# Reshaping a nanobody against a SpoVG family protein

Our starting design was a nanobody that sat along a helix of its target, a SpoVG family protein. All three CDR loops met that helix, framework residues covered its far end, and CDR1 and CDR3 also reached nearby strands.

The target sequence: MSIECIKFQSVNKGTFIGYADFYIPKTGLEIYGCQLFQKDGKRWINMPAREYAGEQGEKKYAPHLRYRDPAHKELFNEYALKAIDKKCAELASQSATKPPMEEVPF

The starting nanobody: QVQLVESGGGLVQAGGSLRLSCAASGITVSDNILAWYRQDPGKQRALVARIFSAGVTTYDDSVKGRFTISRDNAKNTVHLQMNSLKPEDTAVYYCNAFDYSRATAYWGQGTQVTVSS

Folding the sequences together gives this model.
């Protein structure tokens, strides 16, 4: 199973780390707005969701997408997390490949 | 504020060992990507070793079997154990961290490693 991370955008709100967009070559599907969470060394991905108000005014979320089979959800999470890691490693490497800064005498 | 401070560099004879340390603040090493890079004069920094938040490690081919990246989560430090050192390992070594929550990479000041024949 192959999943590519198209984009990662940090949010930095406690356990909610950021948004990630994915491309799944086998299906041709692009999924935008998945959410990366991290707590106590554990990470997971939630599907894009709409926000709505519960009966007591509290925020609630309904996913736009779900896997019918929980085993497929687990595989998606495994490969999506690897895709995010690969994307972020590439971003880190890009910061290392900048040419040496040349001091301008004027 | 993210700060990375390297230490443990120095002069060592070929065949010797050094252990580099990187003390991190403002970033949790167990939750992010940590790495060691080296830089030769006039060149871009090159990856030596990387450790991901899940604990998976990757190495440049030239150092496999000789160098080991590790971390101490309690002290929030990352290490590079450098064994069987060669003169071509001579370089400035930098600690690098990619912070997922900021989508940004940070760098330390570097520590010189010099391996004499």
């Amino acid at each position: 199973m192959s999943i590519e991370c198209i984009k990662f955008q940090s949010v930095n709100k406690g356990t909610f780390i950021g948004y990630a967009d994915f491309y799944i070559p086998k299906t041709g599907l692009e999924i935008y707005g998945c959410q990366l969470f991290q707590k106590d060394g554990k990470r997971w991905i939630n599907m894009p969701a709409r926000e709505y108000a519960g009966e007591q005014g509290e925020k609630k979320y309904a996913p736009h997408l779900r896997y019918r089979d929980p085993a497929h959800k687990e595989l998606f999470n495994e490969y999506a997390l690897k895709a995010i890691d690969k994307k972020c490693a590439e971003l880190a490497s890009q910061s290392a490949t900048k040419p040496p800064m040349e001091e301008v005498p004027f | 504020q993210v700060q990375l401070v390297e230490s443990g560099g120095g002069l060592v004879q070929a065949g010797g060992s050094l252990r580099l340390s990187c003390a991190a603040s403002g970033i949790t090493v167990s939750d992010n990507i940590l790495a060691w890079y080296r830089q030769d004069p006039g060149k871009q920094r090159a990856l030596v070793a990387r450790i991901f938040s899940a604990g998976v490690t990757t190495y440049d081919d030239s150092v496999k079997g000789r160098f080991t990246i590790s971390r101490d989560n309690a002290k929030n430090t990352v290490h590079l154990q450098m064994n069987s050192l060669k003169p071509e390992d001579t370089a400035v070594y930098y600690c690098n961290a990619f912070d997922y929550s900021r989508a940004t990479a940070y760098w330390g000041q570097g520590t010189q490693v010099t391996v004499s024949s």

Numbering runs sequentially along each chain, without an antibody numbering scheme. In the middle of the interface, binder I33, R50, F52, F98 and Y100 gathered around target C88, A89, L91 and A92, a largely nonpolar helix face. Binder Y100, R50 and W107 made hydrogen bonds to target D85, S93 and S95, respectively. Toward the edges, the backbones of binder D31, R45 and S101 bonded to target Q38, A96 and S10.

However plausible they seem, all structures and binding effects here were computed, and none was measured. Each mutant was built on the best design so far, which we will call the baseline, and compared with it.

## I33Y and R50L

We begin with I33Y in CDR1 and R50L in CDR2, which together were predicted to impair binding severely. Binder I33 had rested on target C88, while R50 lay against target A89 and hydrogen-bonded to S93. The mutant could not be placed reliably. Tyrosine may have crowded the helix, and leucine cannot make arginine's hydrogen bond, but the two effects could not be separated.

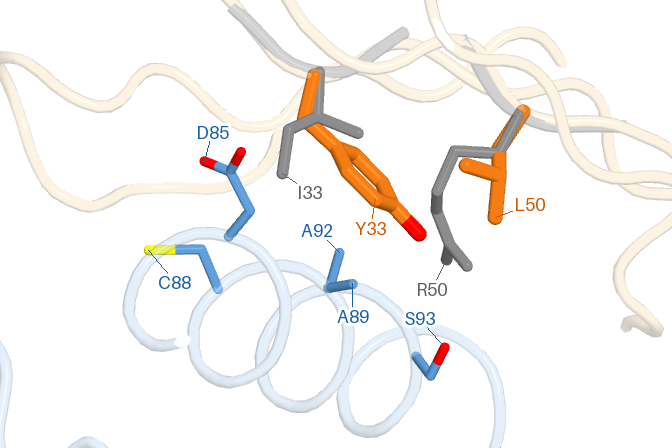
I33Y and R50L overlaid on the baseline pose, with old side chains gray, new ones orange, and target D85, C88, A89, A92 and S93 blue. These views use one predicted model apiece and draw its polar contacts as dashes; the text follows the consensus of the predictions, so the two can differ.

## S53G and F98L

Pairing S53G in CDR2 with F98L in CDR3 gave a mutant that ranked far lower. Binder S53 had only grazed target Q38 and R43, whereas F98 had covered target C88, L91 and A92. No dependable pose emerged. Losing the broad ring was a plausible cause, though glycine could also have loosened CDR2.

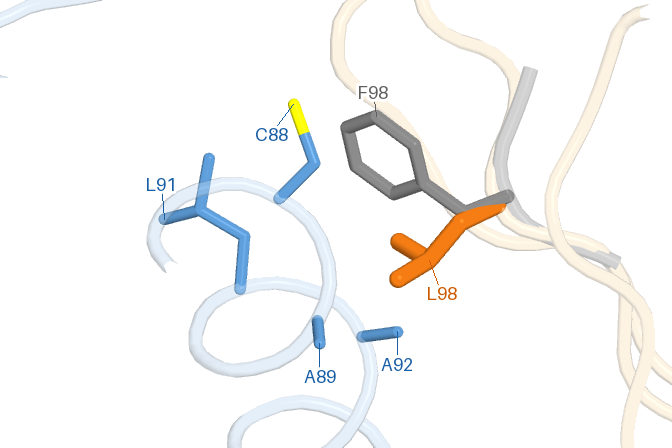
F98L overlaid on the baseline pose beside target C88, A89, L91 and A92.

## S101V

On its own, S101V in CDR3 was computed to be strongly unfavorable. Yet valine, like serine, made a backbone hydrogen bond to target S10 and touched N12, so the contacts did not explain the drop. Perhaps a side chain that branches right beside the backbone suited this loop poorly.

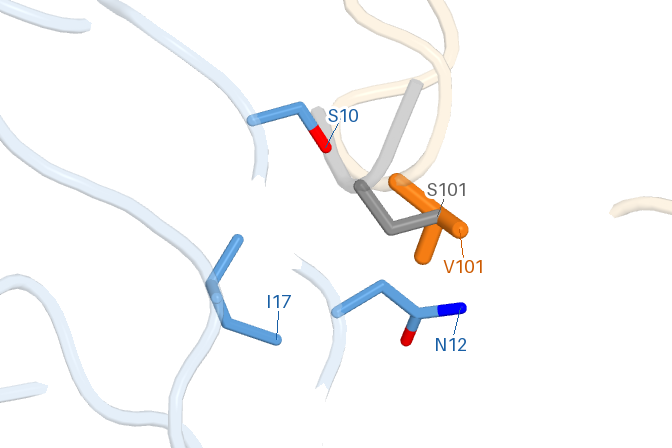
S101V with target S10, N12 and I17.

## Y100S

The CDR3 substitution Y100S was predicted to weaken binding greatly. The tyrosine had done two jobs, lying against target C88 and hydrogen-bonding to D85, and without it the nanobody's placement became uncertain. Serine also has a hydroxyl, but probably lacked both the reach and the surface to stand in.

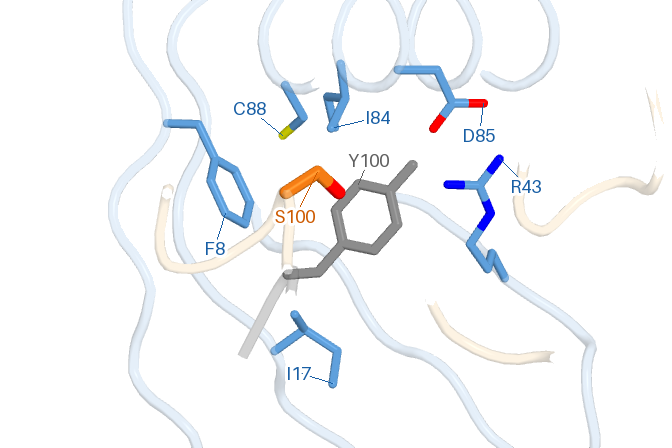
Y100S overlaid on the baseline pose among target F8, I17, R43, I84, D85 and C88.

## S101H

The S101H mutant ranked about level with the baseline and was not kept. Histidine preserved the backbone bond to target S10 and the contact with N12, and also reached I17. Elsewhere, binder R45 lost its backbone bond to target A96. There was evidently room for a larger residue, so size alone was unlikely to have been valine's problem.

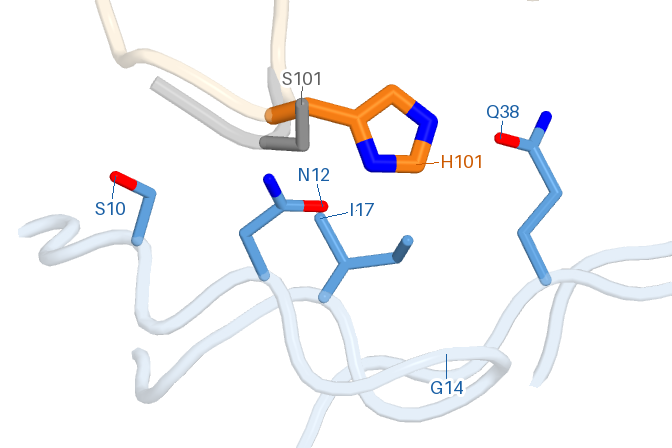
S101H with target S10, N12, G14, I17 and Q38.

## I33G and F52V

Together, I33G and F52V were computed to be highly unfavorable. Binder I33 had covered target C88, and the F52 ring in CDR2 had lain across target D85 and A89. The mutant had no trustworthy pose. Small helix residues need a partner that fills the space around them, and shrinking both side chains probably left a gap.

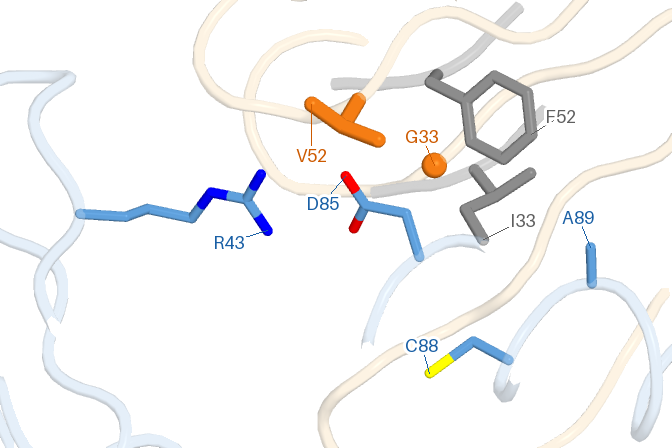
F52V and I33G with target R43, D85, C88 and A89.

## I33V, F52L and S53L

The combination of I33V, F52L and S53L ranked far below the baseline. The original residues had met target C88, D85 and A89, with binder S53 just brushing target Q38 and R43. All the replacements were hydrophobic, yet no convincing arrangement was found. This suggested that shape mattered as well as greasiness, although no single substitution could be blamed.

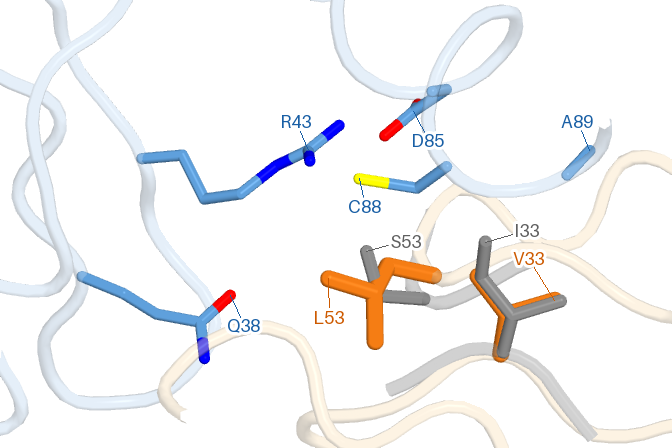
I33V and S53L overlaid on the baseline pose near target Q38, R43, D85, C88 and A89.

## S30R and V56T

Next came S30R in CDR1 and V56T in CDR2, which were predicted to improve binding and became part of the baseline. Binder S30 had made no lasting contact, but arginine reached the target loop at D40 and G41. Position 56 stayed off the target, and binder R45 lost its backbone bond to target A96. A long, positive side chain beside an acidic loop was the likelier contributor, though no salt bridge appeared and neither substitution was tried alone.

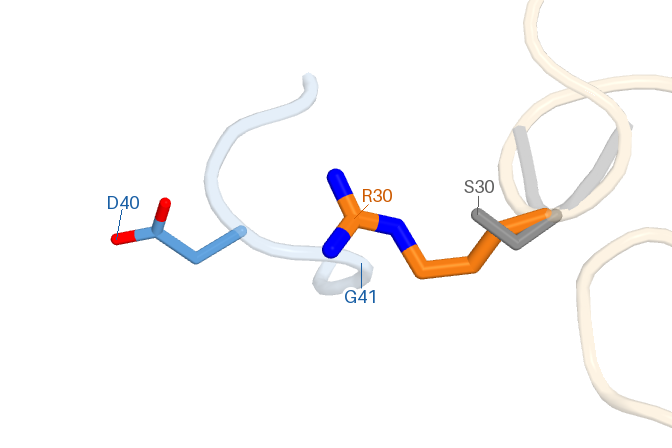
S30R with target D40 and G41.

## F98M

On that new baseline, F98M was computed to be very unfavorable. Phenylalanine had spanned target C88, L91 and A92, and with methionine the complex was no longer well defined. A flexible nonpolar chain apparently could not replace the flat, rigid ring.

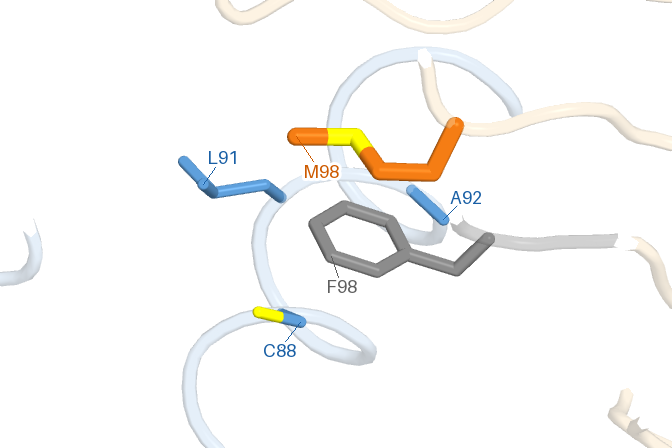
F98M with target C88, L91 and A92.

## A54D, T58E and T104Q

A mutant carrying A54D and T58E in CDR2 and T104Q in CDR3 ranked higher, and all three were carried forward. None of these positions had touched the target steadily, and E58 and Q104 still did not. Binder D54 sat near target D85, normally a repulsive pairing. Meanwhile, binder Y100 gained contact with target F8, and binder D31 lost its backbone bond to target Q38. These contacts offered no clear explanation for the gain.

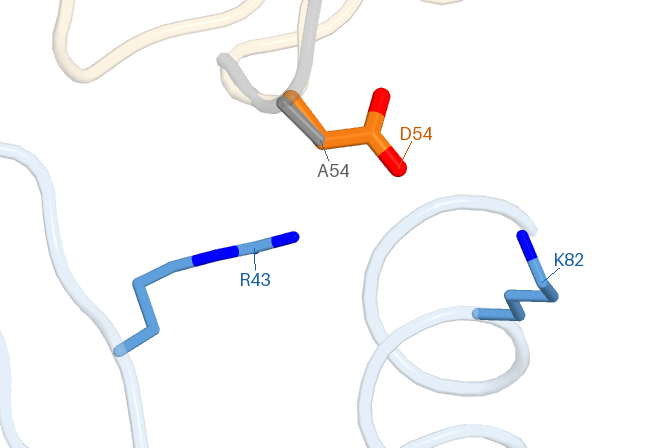
A54D with target R43 and K82.

## S101A

The substitution S101A was computed to be roughly neutral, so serine stayed. Alanine retained the backbone bond to target S10 and the contact with N12. Since a backbone bond needs no side-chain hydroxyl, serine's was probably contributing little.

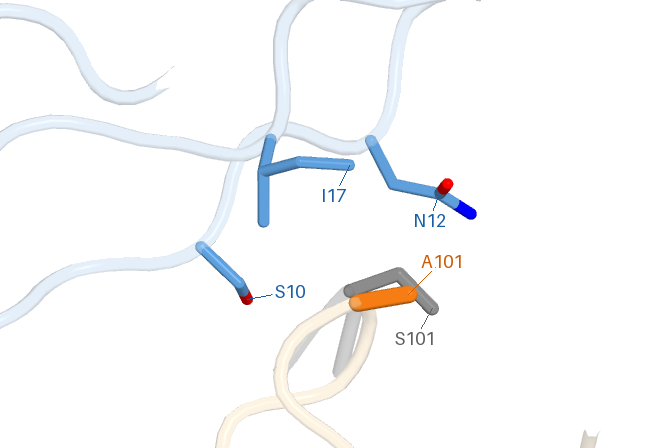
S101A with target S10, N12 and I17.

## F98L

Tried alone, F98L was predicted to impair binding sharply. With the ring gone from target C88, L91 and A92, there was again no reliable pose. Leucine could therefore do the damage without S53G, presumably because it covered too little of this shallow patch.

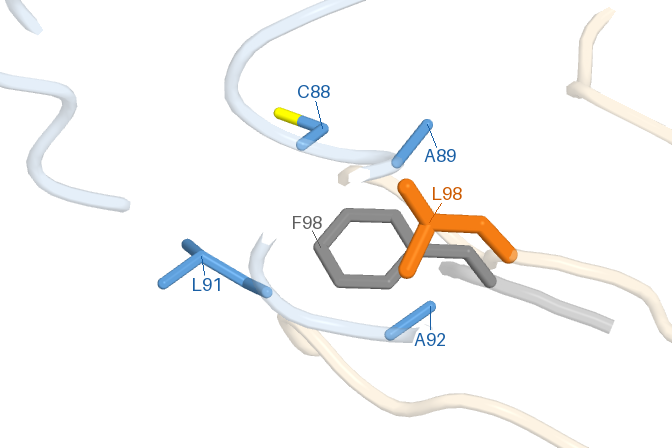
F98L with target C88, A89, L91 and A92.

## R50I and F98L

Combining R50I with F98L left the mutant ranked far lower. Besides the ring, it gave up the arginine that had touched target A89 and bonded to S93, and its placement was unresolved. Isoleucine did not rescue F98L, but we cannot tell what it would have done alone.

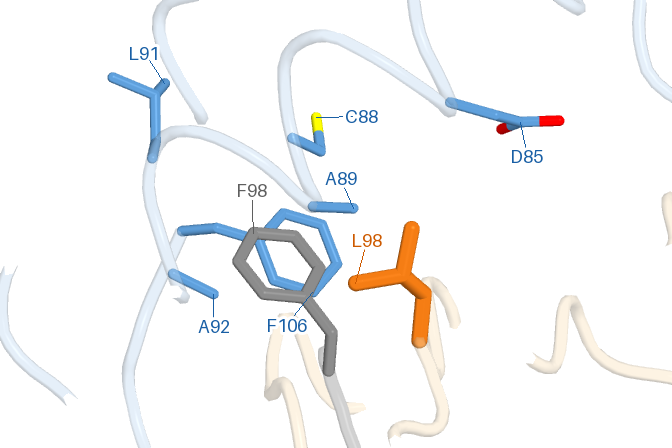
F98L in the double mutant, with target D85, C88, A89, L91, A92 and F106.

## S53P

In CDR2, S53P was computed to be favorable and joined the baseline. By this stage serine had been hydrogen-bonding to target R43, and proline nestled against that residue instead. Binder D54 gained a salt bridge to target K82 and binder I33 reached target A89, while binder A105 left target A92. Proline restricts the backbone, so it may have held the loop in a shape that suited its neighbors.

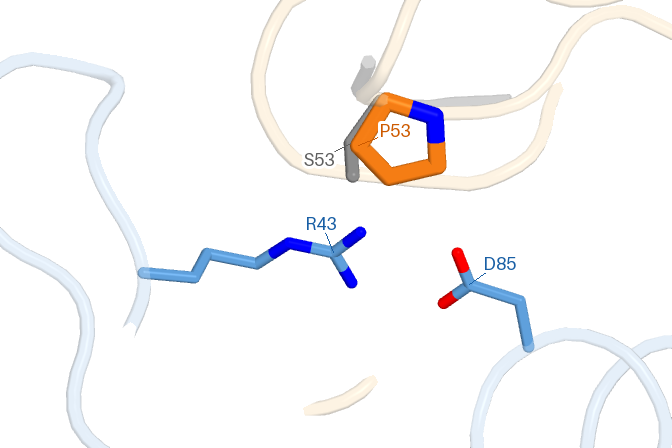
S53P with target R43 and D85.

## D31R, N96G and S101R

With D31R in CDR1 and N96G and S101R in CDR3, predicted binding was essentially unchanged, and the baseline stood. Binder R31 touched target Q38 as aspartate had, and G96 lost asparagine's faint contact with target A92 and S95. Where binder S101 had by now only leaned on target N12, arginine also touched I17 and hydrogen-bonded to S10, N12 and the G14 backbone.

Elsewhere, binder R45 met target A96, but binder R30 left target D40 and G41. Gains and losses may have canceled.

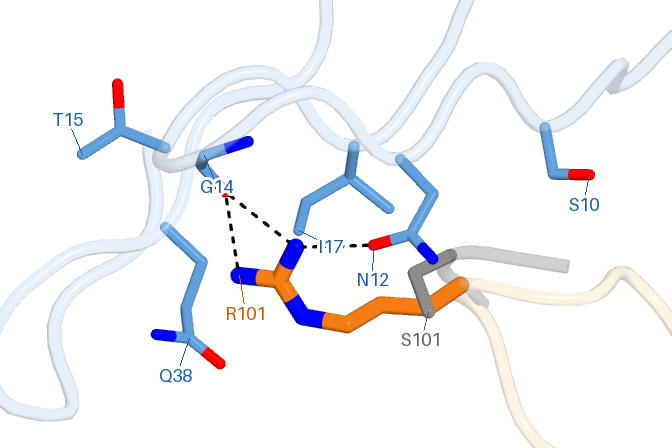
S101R with target S10, N12, G14, T15, I17 and Q38.

## P53S, D54S and Q104T

The set P53S, D54S and Q104T ranked lower and was dropped. Binder S53 scarcely reached target R43, where proline had rested. Binder S54 lost the salt bridge to target K82, along with the like-charge pairing with D85, and binder I33 slipped off target A89. Position 104 made no steady contact either way. The decline was consistent with undoing the proline's benefit, though the other substitutions may have contributed.

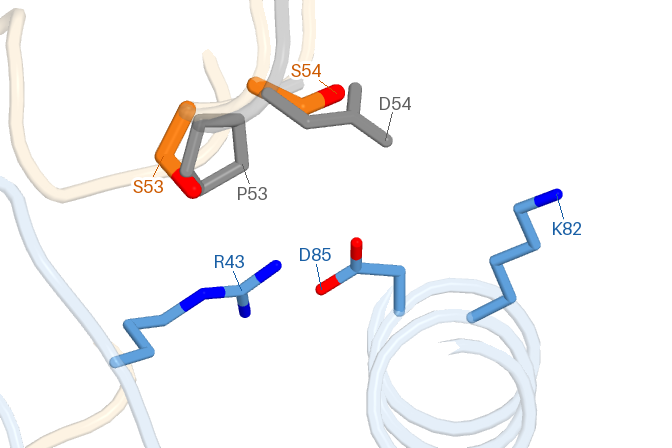
P53S and D54S with target R43, K82 and D85.

## D54S, D99S and Q104E

Taken together, D54S, D99S and Q104E were computed to make little difference and were not adopted. Binder position 54 traded its charged neighbors, target K82 and D85, for a glancing contact with R43. Positions 99 and 104 remained off the target, while binder Y100 and A103 lost contact with target F8. With proline still present, the salt bridge seemed dispensable, perhaps because nearby repulsion vanished with it.

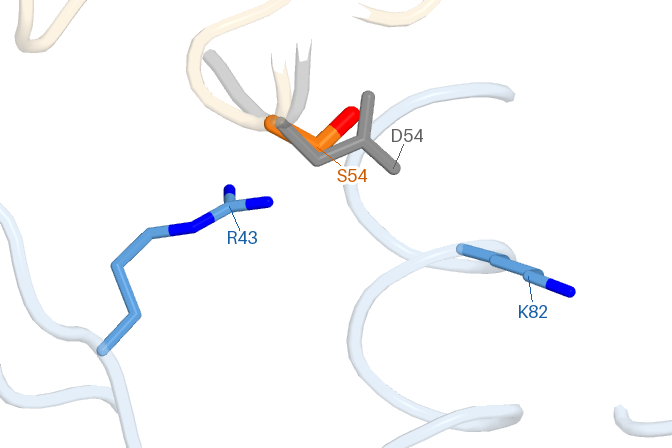
D54S with target R43 and K82.

## F52Y and A103G

The mutant with F52Y and A103G ranked about the same, leaving the baseline in place. Tyrosine covered target D85 and A89 as phenylalanine had, suggesting that either ring could serve. In CDR3, glycine exchanged alanine's contact with target F8 for a backbone bond to S10. Binder Y100 also gained a backbone bond to target S10, and binder R45 settled against target A96.

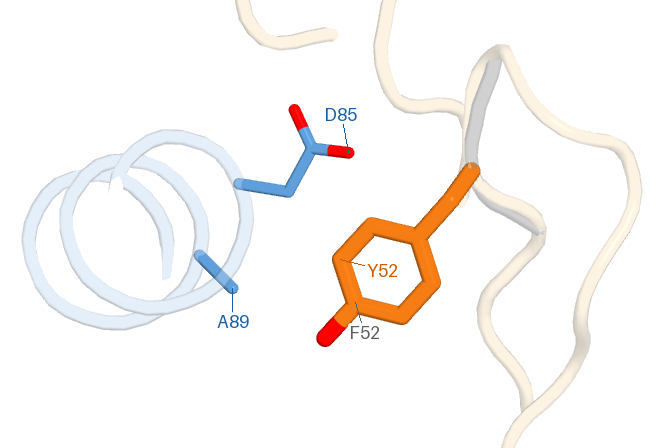
F52Y with target D85 and A89.

## What this target wants from a binder

The best design overall carried S30R, S53P, A54D, V56T, T58E and T104Q. It ranked far higher than the start and had a confidently predicted interface.

Its sequence: QVQLVESGGGLVQAGGSLRLSCAASGITVRDNILAWYRQDPGKQRALVARIFPDGTTEYDDSVKGRFTISRDNAKNTVHLQMNSLKPEDTAVYYCNAFDYSRAQAYWGQGTQVTVSS

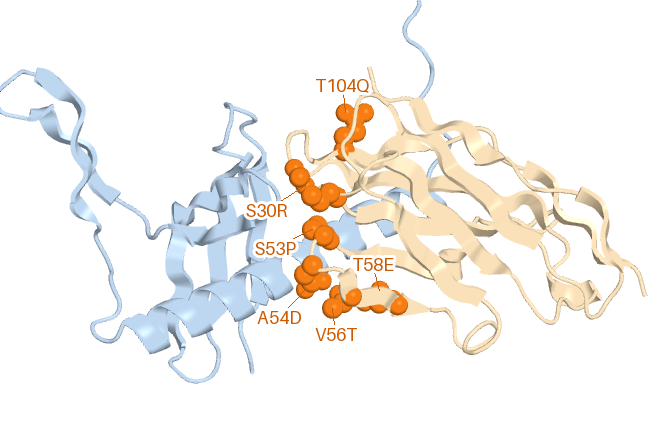
The final complex, with the target pale blue, the binder pale orange and side chains that differ from the start as orange spheres.

The predictions favored broad rings against the target helix from D85 to A92: phenylalanine at binder position 98, tyrosine at 100, and either at 52. The evidence was most direct for F98 and Y100, where single substitutions were very costly. Binder I33 and R50 also looked worth keeping, for nonpolar bulk and a hydrogen bond to target S93, respectively, though they were only changed alongside other residues. Framework Y37, Q44, R45 and W107 held the target from S93 to K98 and were never varied.

Predicted gains came from around that core. Proline at binder position 53 was the one improvement shown in isolation, and arginine at 30, facing target D40, was a likely contributor. Binder position 101 accepted small or large side chains, but not beta-branched valine. Above all, the predictions argued against shrinking the central side chains or replacing their rings with other nonpolar groups.